Side-chain replacements in a nanobody modelled against ApaG

Target, the Co2+/Mg2+ efflux protein ApaG from Phycisphaerae (possibly a single domain of it): METEGSHNVVVEATPRFAPEHSDPKQGRWIFIYRIRIENQSEGPVRVLVRHWEIVDADGDKNIIDDEGVVGCQPRLDPGETFEYESFCALPTEWGTMEGHYMAEDRYGQPMQVQIPRMHLHP

Starting nanobody (VHH): QWQLVESGGGLVQAGGSLRLSCTASGFTFRDAIMGWYRQTAGNEREWVAFIGFGGTTNYADSVKGRFTISRDNAKNTVYLQMNSLKPEDTAVYYCAAKHISRDSPSWGQGTPVTVSS

In silico complex, binder last:
Amino acid sequence: METEGSHNVVVEATPRFAPEHSDPKQGRWIFIYRIRIENQSEGPVRVLVRHWEIVDADGDKNIIDDEGVVGCQPRLDPGETFEYESFCALPTEWGTMEGHYMAEDRYGQPMQVQIPRMHLHP
Amino acid sequence: QWQLVESGGGLVQAGGSLRLSCTASGFTFRDAIMGWYRQTAGNEREWVAFIGFGGTTNYADSVKGRFTISRDNAKNTVYLQMNSLKPEDTAVYYCAAKHISRDSPSWGQGTPVTVSS
């Protein structure tokens, strides 16, 4: 479990190798990761966009910019948590994932919430 | 052919309950994150709940404590138990699947729910 945060919004990220979803013969290693976002600030926060940088063992980088998390833009009041699972498919047996969310506070002001780096390995 | 088929919608009085089902076919169900969304006329589709590969659940604030999402991987089915229904829960409810083999979600055709006062 890795922990990071910005503006009193704390992000935990926990990956696992999923051999049951993987096919190494076809160059596919699947990692399932769980994210927990906790709003420890004093006002509501809405998560709008996520940005991931994925680097495989060959050093090849893939950038993902997606609206929200798994198709939604959760609004978190103070003390609330939002938890989800997703996946990362690598062409190599190991790599890293890191990035941030773009969110907004109660006044619509943008804020960047760091996501801890995940080390993806069997 | 990938299919998601919702069922269980209908007319119910406020305070009542409904259980929605969504049966999937054509893909490996355990490899999908499943969710429920709803939509009223003239509005964007609203997220209601989702359930991850390992059963981790999350809910929209408007339904938290009243709705429960669950999955049965042996039956390729995701459920939404809706309790203490309110007129504002009236919508068409859509099942969605985010499968590891595709970049975008797959959607069902929807099941209408009407909550009368």

The site centres on target strands that carry hydrophobic residues (I30, I32, F82, Y84, F87) among charged ones (R34, E80, E83, E85). Around them lie the helical E20 and H21 and the loop residues R28 and V69 to C72. All structures and binding outcomes here are computer predictions, not measurements.

Each mutant is built on, and compared with, the best design so far, called the template. Replacements are always in the binder, and the residues they contact are the target's. Numbering runs sequentially along each chain and follows no antibody scheme.

F50L+I100Y trades a CDR2 aromatic ring for leucine and introduces a ring into CDR3. The starting design has no reliable placement on the target, so neither original residue has assignable contacts. The mutant scores below the template. It too lacks a dependable pose, leaving no structural explanation.

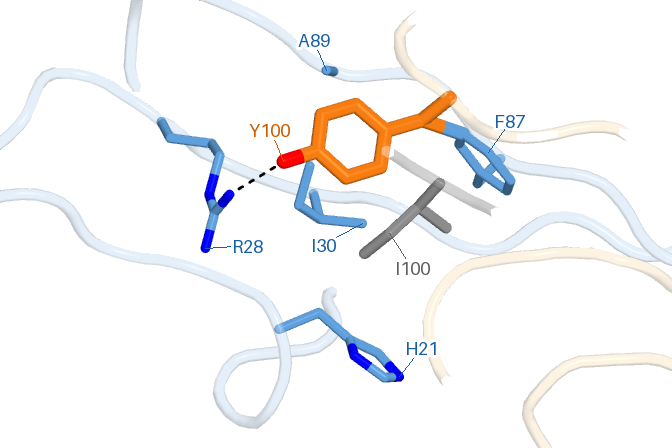
I100Y beside target H21, R28, I30, F87 and A89, with the old side chain in gray, the new one in orange and target residues in blue. Here and below, any dashes link polar atoms that lie close in one sampled model; the text counts only contacts that most of the models share.

D31E+I100V lengthens an acidic side chain in CDR1 and shortens a hydrophobic one in CDR3, both without known partners. Predicted affinity is lower, and the starting design remains the template. The mutant's position on the target is uncertain, and the effects of the two replacements cannot be separated.

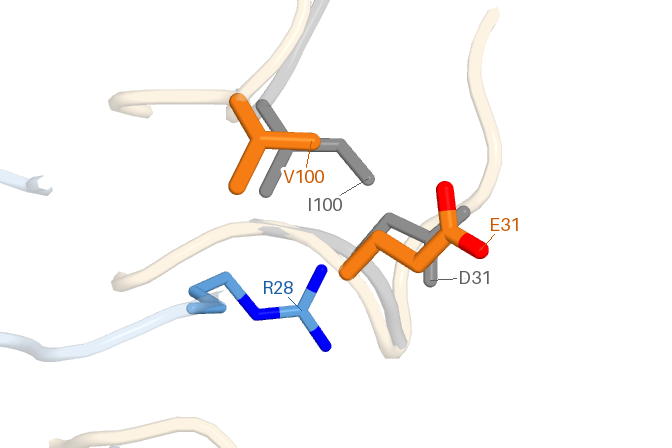
D31E+I100V with target R28, the old binder laid onto the new pose.

G52L+F53E adds bulk and a negative charge at adjacent CDR2 positions whose contacts are likewise undefined. This pair is predicted to weaken binding and is not kept. No trustworthy arrangement of the complex emerges to show why.

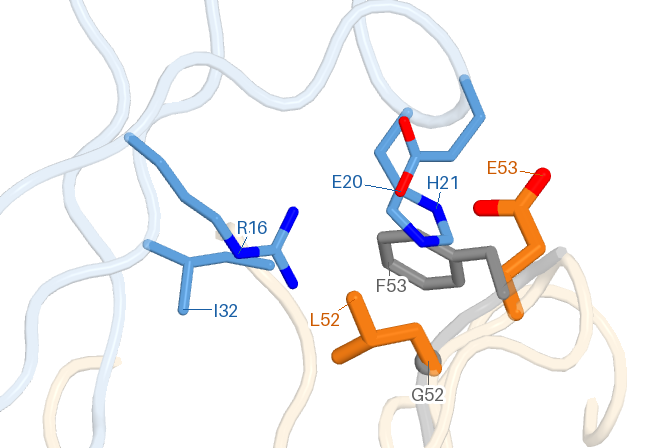
G52L+F53E with target R16, E20, H21 and I32, the old binder superimposed on the new pose.

G54S+T56L gives CDR2 a small hydroxyl side chain in place of glycine and a larger, nonpolar one in place of threonine, neither of which has established contacts. The modelled interface improves, and the mutant becomes the template. The binder now adopts a defined pose: S54 hydrogen-bonds to target R34 and E85, with a backbone hydrogen bond to E85 as well, while L56 lies against E83, Y84 and E85. Directional bonds beside a packed side chain plausibly fix CDR2 on this strand, although neither replacement can be credited alone.

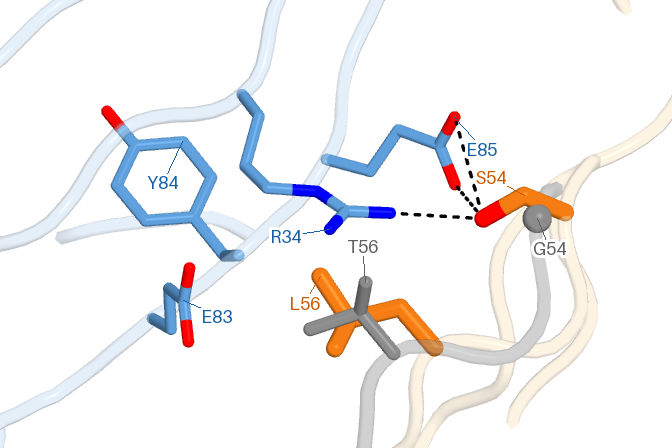
G54S+T56L with target R34, E83, Y84 and E85.

S54I+I100P replaces the serine bonded to target R34 and E85 and the isoleucine resting on H21, I30 and F87. The mutant is predicted to bind worse. I54 only grazes R34 and E85, P100 keeps H21 and F87 but misses I30, and binder F53 loses its packing against F87. Isoleucine cannot reproduce the hydroxyl's hydrogen bonds, which is a likely cost, and proline may also constrain CDR3 unfavorably.

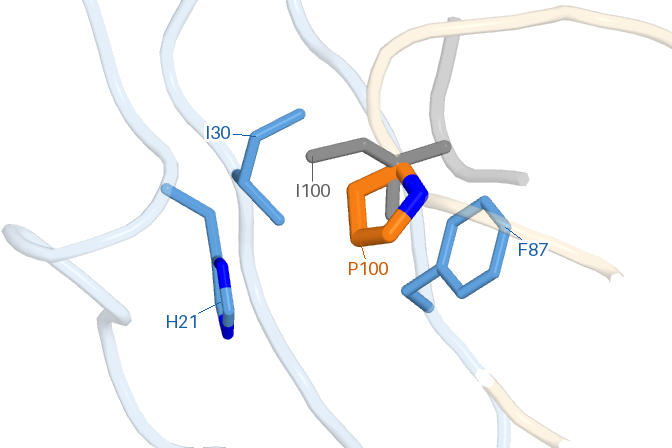
I100P with target H21, I30 and F87.

F53T+L56D makes two hydrophobic CDR2 residues polar. In the template, F53 contacts target I32, E85 and F87 and forms a backbone hydrogen bond to E85, while L56 covers E83 to E85. Predicted affinity is much lower, and the binder no longer settles into a credible pose. Losing the ring probably removes important packing, and aspartate would put a negative charge beside two target glutamates.

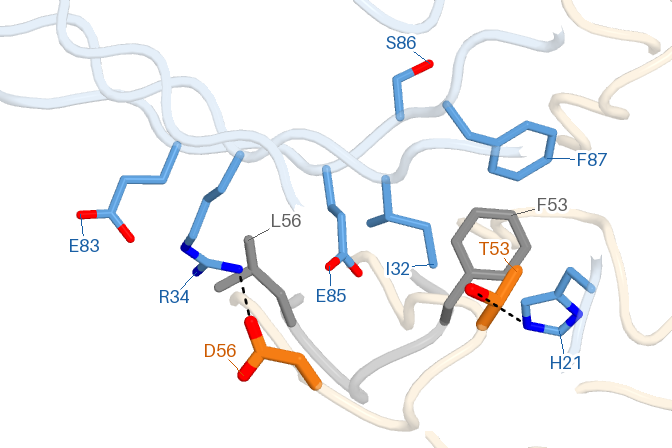
F53T+L56D with target H21, I32, R34, E83, E85, S86 and F87.

I100V, this time alone, trims one carbon from the CDR3 residue touching target H21, I30 and F87. The replacement is predicted to strengthen binding and is carried forward. V100 retains I30 and F87, and binder framework residue W47 gains contact with target G71. The smaller side chain may let the nanobody seat itself more favorably. The result also casts suspicion on D31E in the earlier pair, though that mutant had a different template.

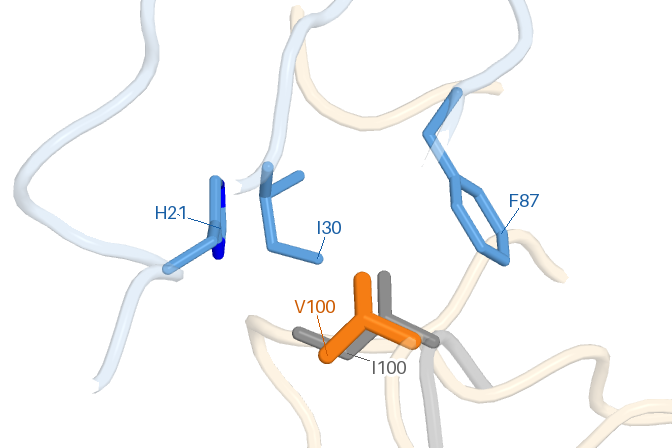
I100V with target H21, I30 and F87.

T57A+K98N alters a CDR2 threonine with no persistent target contact and a CDR3 lysine that leans on target F87, close to the positive charge of target R50. The mutant scores above the template and takes its place. A57 remains out of steady contact, and N98 merely brushes F87. Since neither gains packing, relief of charge repulsion is a reasonable explanation, but an indirect contribution from T57A cannot be excluded.

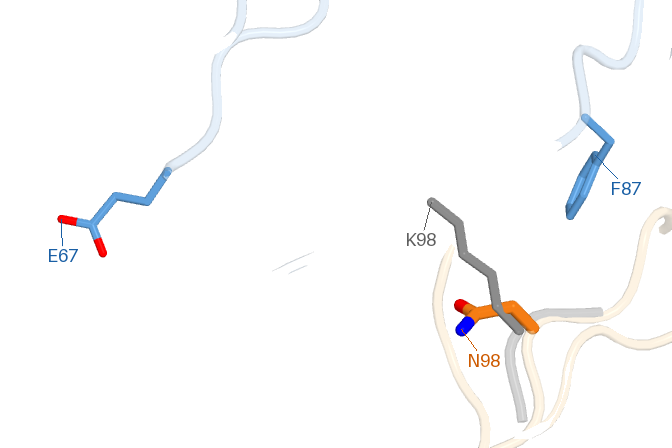
K98N with target E67 and F87.

I33T+F50L shrinks two hydrophobic residues: I33 in CDR1, which meets target S86 and F87, and F50 in CDR2, which meets V70 and Y84. The modelled interface deteriorates. T33 keeps only F87 and L50 only V70, suggesting that the smaller side chains cannot span the same surface. The template is unchanged.

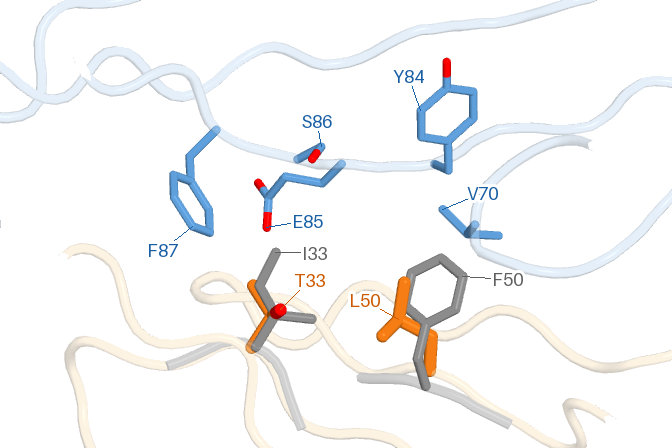
I33T+F50L with target V70, Y84, E85, S86 and F87.

S54H+L56Y puts rings in place of the serine bonded to target R34 and E85 and the leucine that, in this template, contacts E83 and Y84. Binding is predicted to be weaker. H54 hydrogen-bonds to E20 instead, and Y56 hydrogen-bonds to E83 while lying along E83 to E85. Elsewhere, binder D31 and F50 lose their packing with target H21 and Y84 respectively, and F53 loses its backbone bond to E85. The larger residues seem to displace CDR2, costing more than their new bonds return.

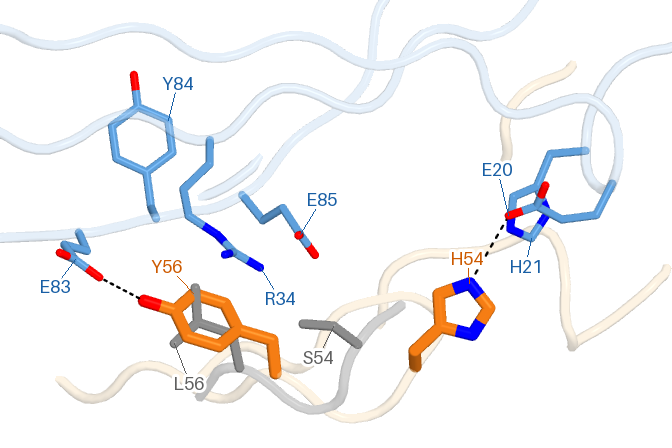
S54H+L56Y with target E20, H21, R34, E83, Y84 and E85.

G52K+L56R introduces two long, positive side chains where glycine lightly touches target E85 and leucine rests on E83 and Y84. The mutant scores far below the template and cannot be placed reliably. Although the charges look complementary to the glutamates, there may be no room for a long side chain at position 52, and R56 could be repelled by target R34.

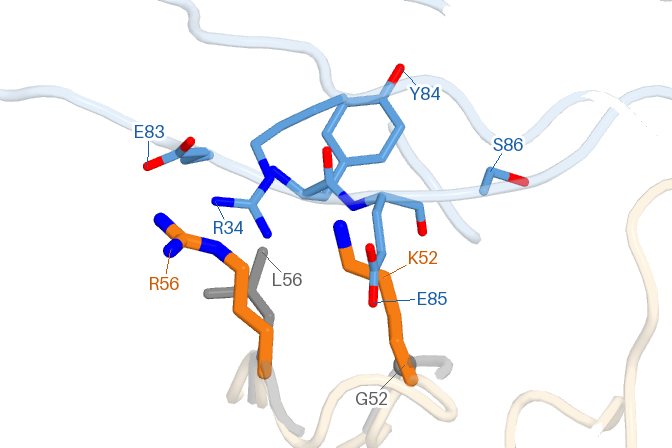
G52K+L56R laid onto the earlier design's pose, with target R34, E83, Y84, E85 and S86.

G52K+N98W combines the same lysine, at the glycine next to target E85, with tryptophan at the asparagine that skims F87. Predicted affinity falls sharply, and again no dependable pose remains. Every mutant that enlarges G52 has fared worse, consistent with a need for glycine's small size or backbone freedom. Each carries a second replacement, however, and the bulky W98 may itself crowd the interface.

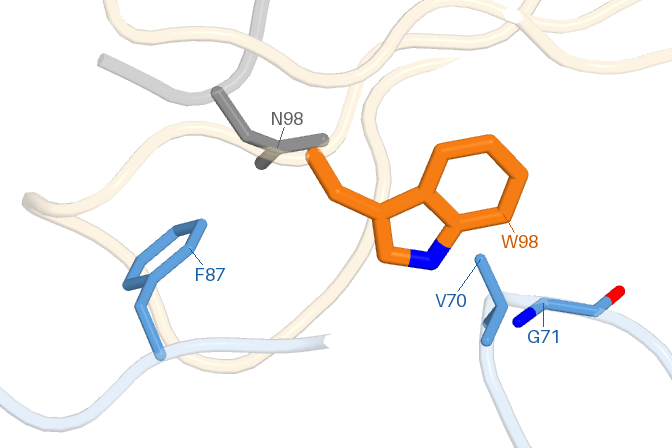
N98W with target V70, G71 and F87.

S101L exchanges a small polar CDR3 residue lying against target R28 for a larger hydrophobic one. Predicted affinity is essentially unchanged, and the template keeps serine. L101 contacts the same arginine and finds no further partner, so the added nonpolar surface apparently has little to offer here.

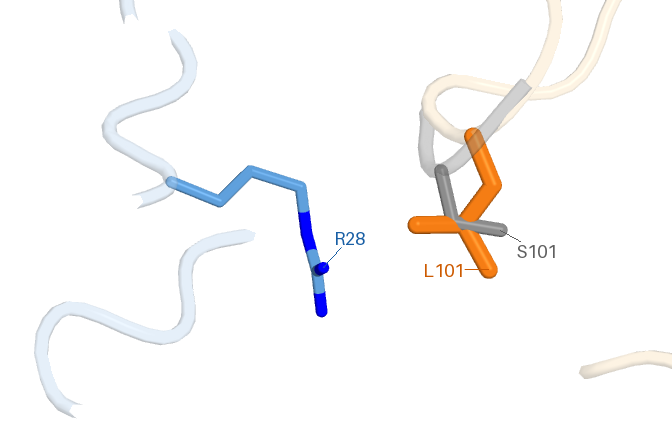
S101L with target R28.

F29I+R30F changes neighbouring CDR1 residues, of which F29 has no consistent target contact and R30 only just reaches target H21. The modelled interface improves greatly, and both replacements enter the template. Binder F30 now packs against target E20 and H21, whereas I29 makes no steady contact; binder D31 stops packing against H21 but is hydrogen-bonded to it. A phenyl ring probably covers this helical patch better than a flexible, charged arginine, although I29 may also help by reshaping the loop.

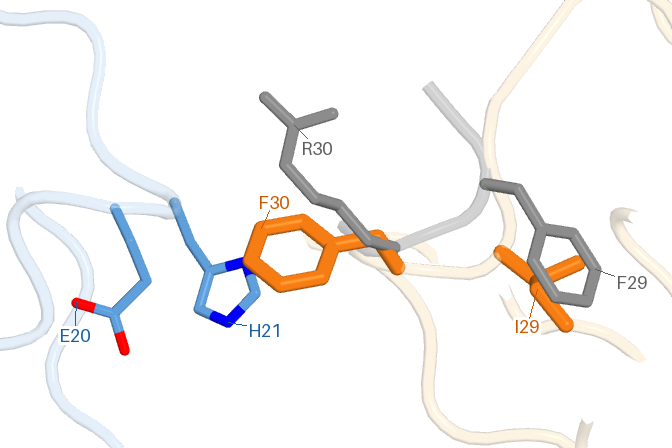
F29I+R30F with target E20 and H21.

D31E+L56T extends the aspartate bonded to target H21 and restores the original threonine where leucine covers E83 to E85. The mutant is predicted to bind much worse. E31 makes only glancing contact with E20 and H21, and T56 hydrogen-bonds to R34 without leucine's packing. Binder W47 gains contact with target F82, while S101 loses R28. The likely lesson is that the H21 bond depends on side-chain length, or that a polar contact poorly replaces the packing at position 56, or both.

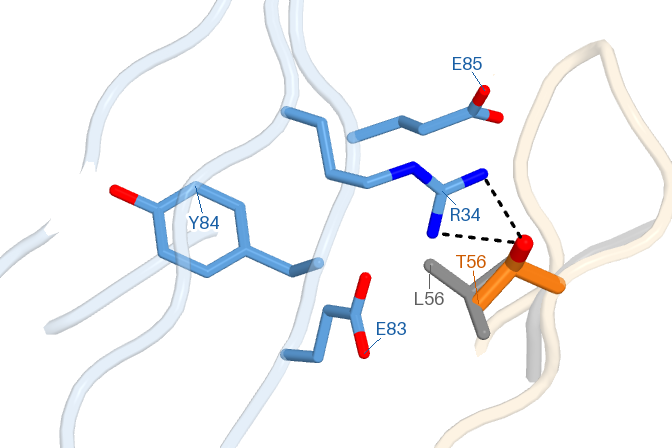
L56T with target R34, E83, Y84 and E85.

I33R+L56R substitutes arginine for both the isoleucine on target S86 and F87 and the leucine on E83 to E85. The pair scores below the template. R33 keeps both partners, adds V70 and hydrogen-bonds to the E85 backbone. R56 forms a salt bridge with E83 and touches Y84, but it also approaches target R34, which loses its hydrogen bond with binder S54. Repulsion from R34 and the cost of burying charged groups may outweigh the added contacts.

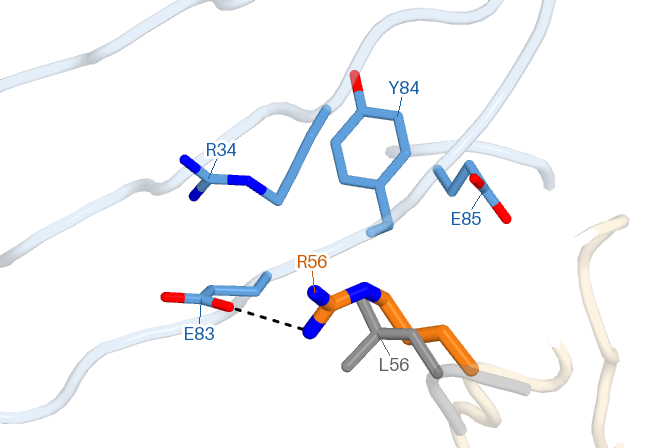
L56R with target R34, E83, Y84 and E85.

F53Y+V100I adds a hydroxyl to the ring that contacts target H21, I32 and F87, and returns a carbon to the valine that contacts H21, I30 and F87. The modelled interface deteriorates markedly. Both new residues keep those partners, and the backbone bond from position 53 to E85 survives, so their own contacts do not explain the loss. Elsewhere, binder I33 exchanges target F87 for V70, F50 gains C72 and S101 loses R28, hinting that extra bulk shifts a closely fitted interface.

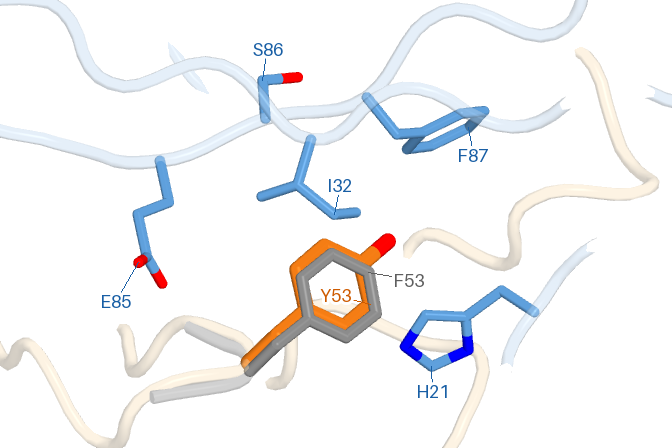
F53Y with target H21, I32, E85, S86 and F87.

The best design overall carries F29I+R30F+G54S+T56L+T57A+K98N+I100V. It has a confidently modelled interface and is predicted to bind far better than the starting nanobody.

Its sequence: QWQLVESGGGLVQAGGSLRLSCTASGFTIFDAIMGWYRQTAGNEREWVAFIGFSGLANYADSVKGRFTISRDNAKNTVYLQMNSLKPEDTAVYYCAANHVSRDSPSWGQGTPVTVSS

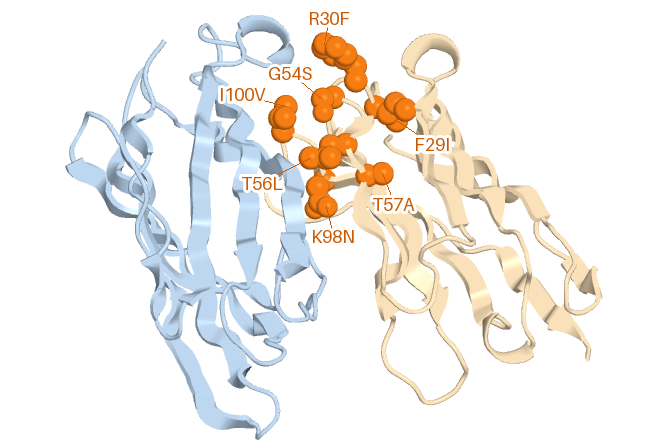
The whole final complex, with the target in pale blue, the binder in pale orange and side chains that differ from the start as orange spheres.

The predictions favor a binder whose CDR2 fits closely along the target strand from F82 to F87. That means glycine at 52, phenylalanine at 53 against target H21, I32 and F87, a small hydrogen-bonding serine at 54 for R34 and E85, and leucine at 56 over E83 to E85. Binder N58 extends this interface by contacting target F82 and the E83 backbone, while framework W47 meets C72 and K64 forms a salt bridge with E80, though these three positions were never varied.

Around that core, the favored binder offers an aromatic ring at 30 and a short acid at 31 to the target's E20 and H21 patch. It keeps hydrophobic I33 on target S86 and F87 and aromatic F50 on V70 and Y84, with a compact valine at 100 for H21, I30 and F87. A modest, neutral residue appears to suit position 98, and position 101 accepts serine or leucine about equally.

The predictions disfavor bulky residues at 52 and 54, charged or polar residues at 56, smaller side chains at 33 and 50 together, and larger ones at 53 and 100 together. Most of these preferences come from paired replacements and are therefore tentative for any single position. Overall, the modelled site rewards close, uncharged packing and well-placed hydrogen bonds more than positive charges set beside its glutamates.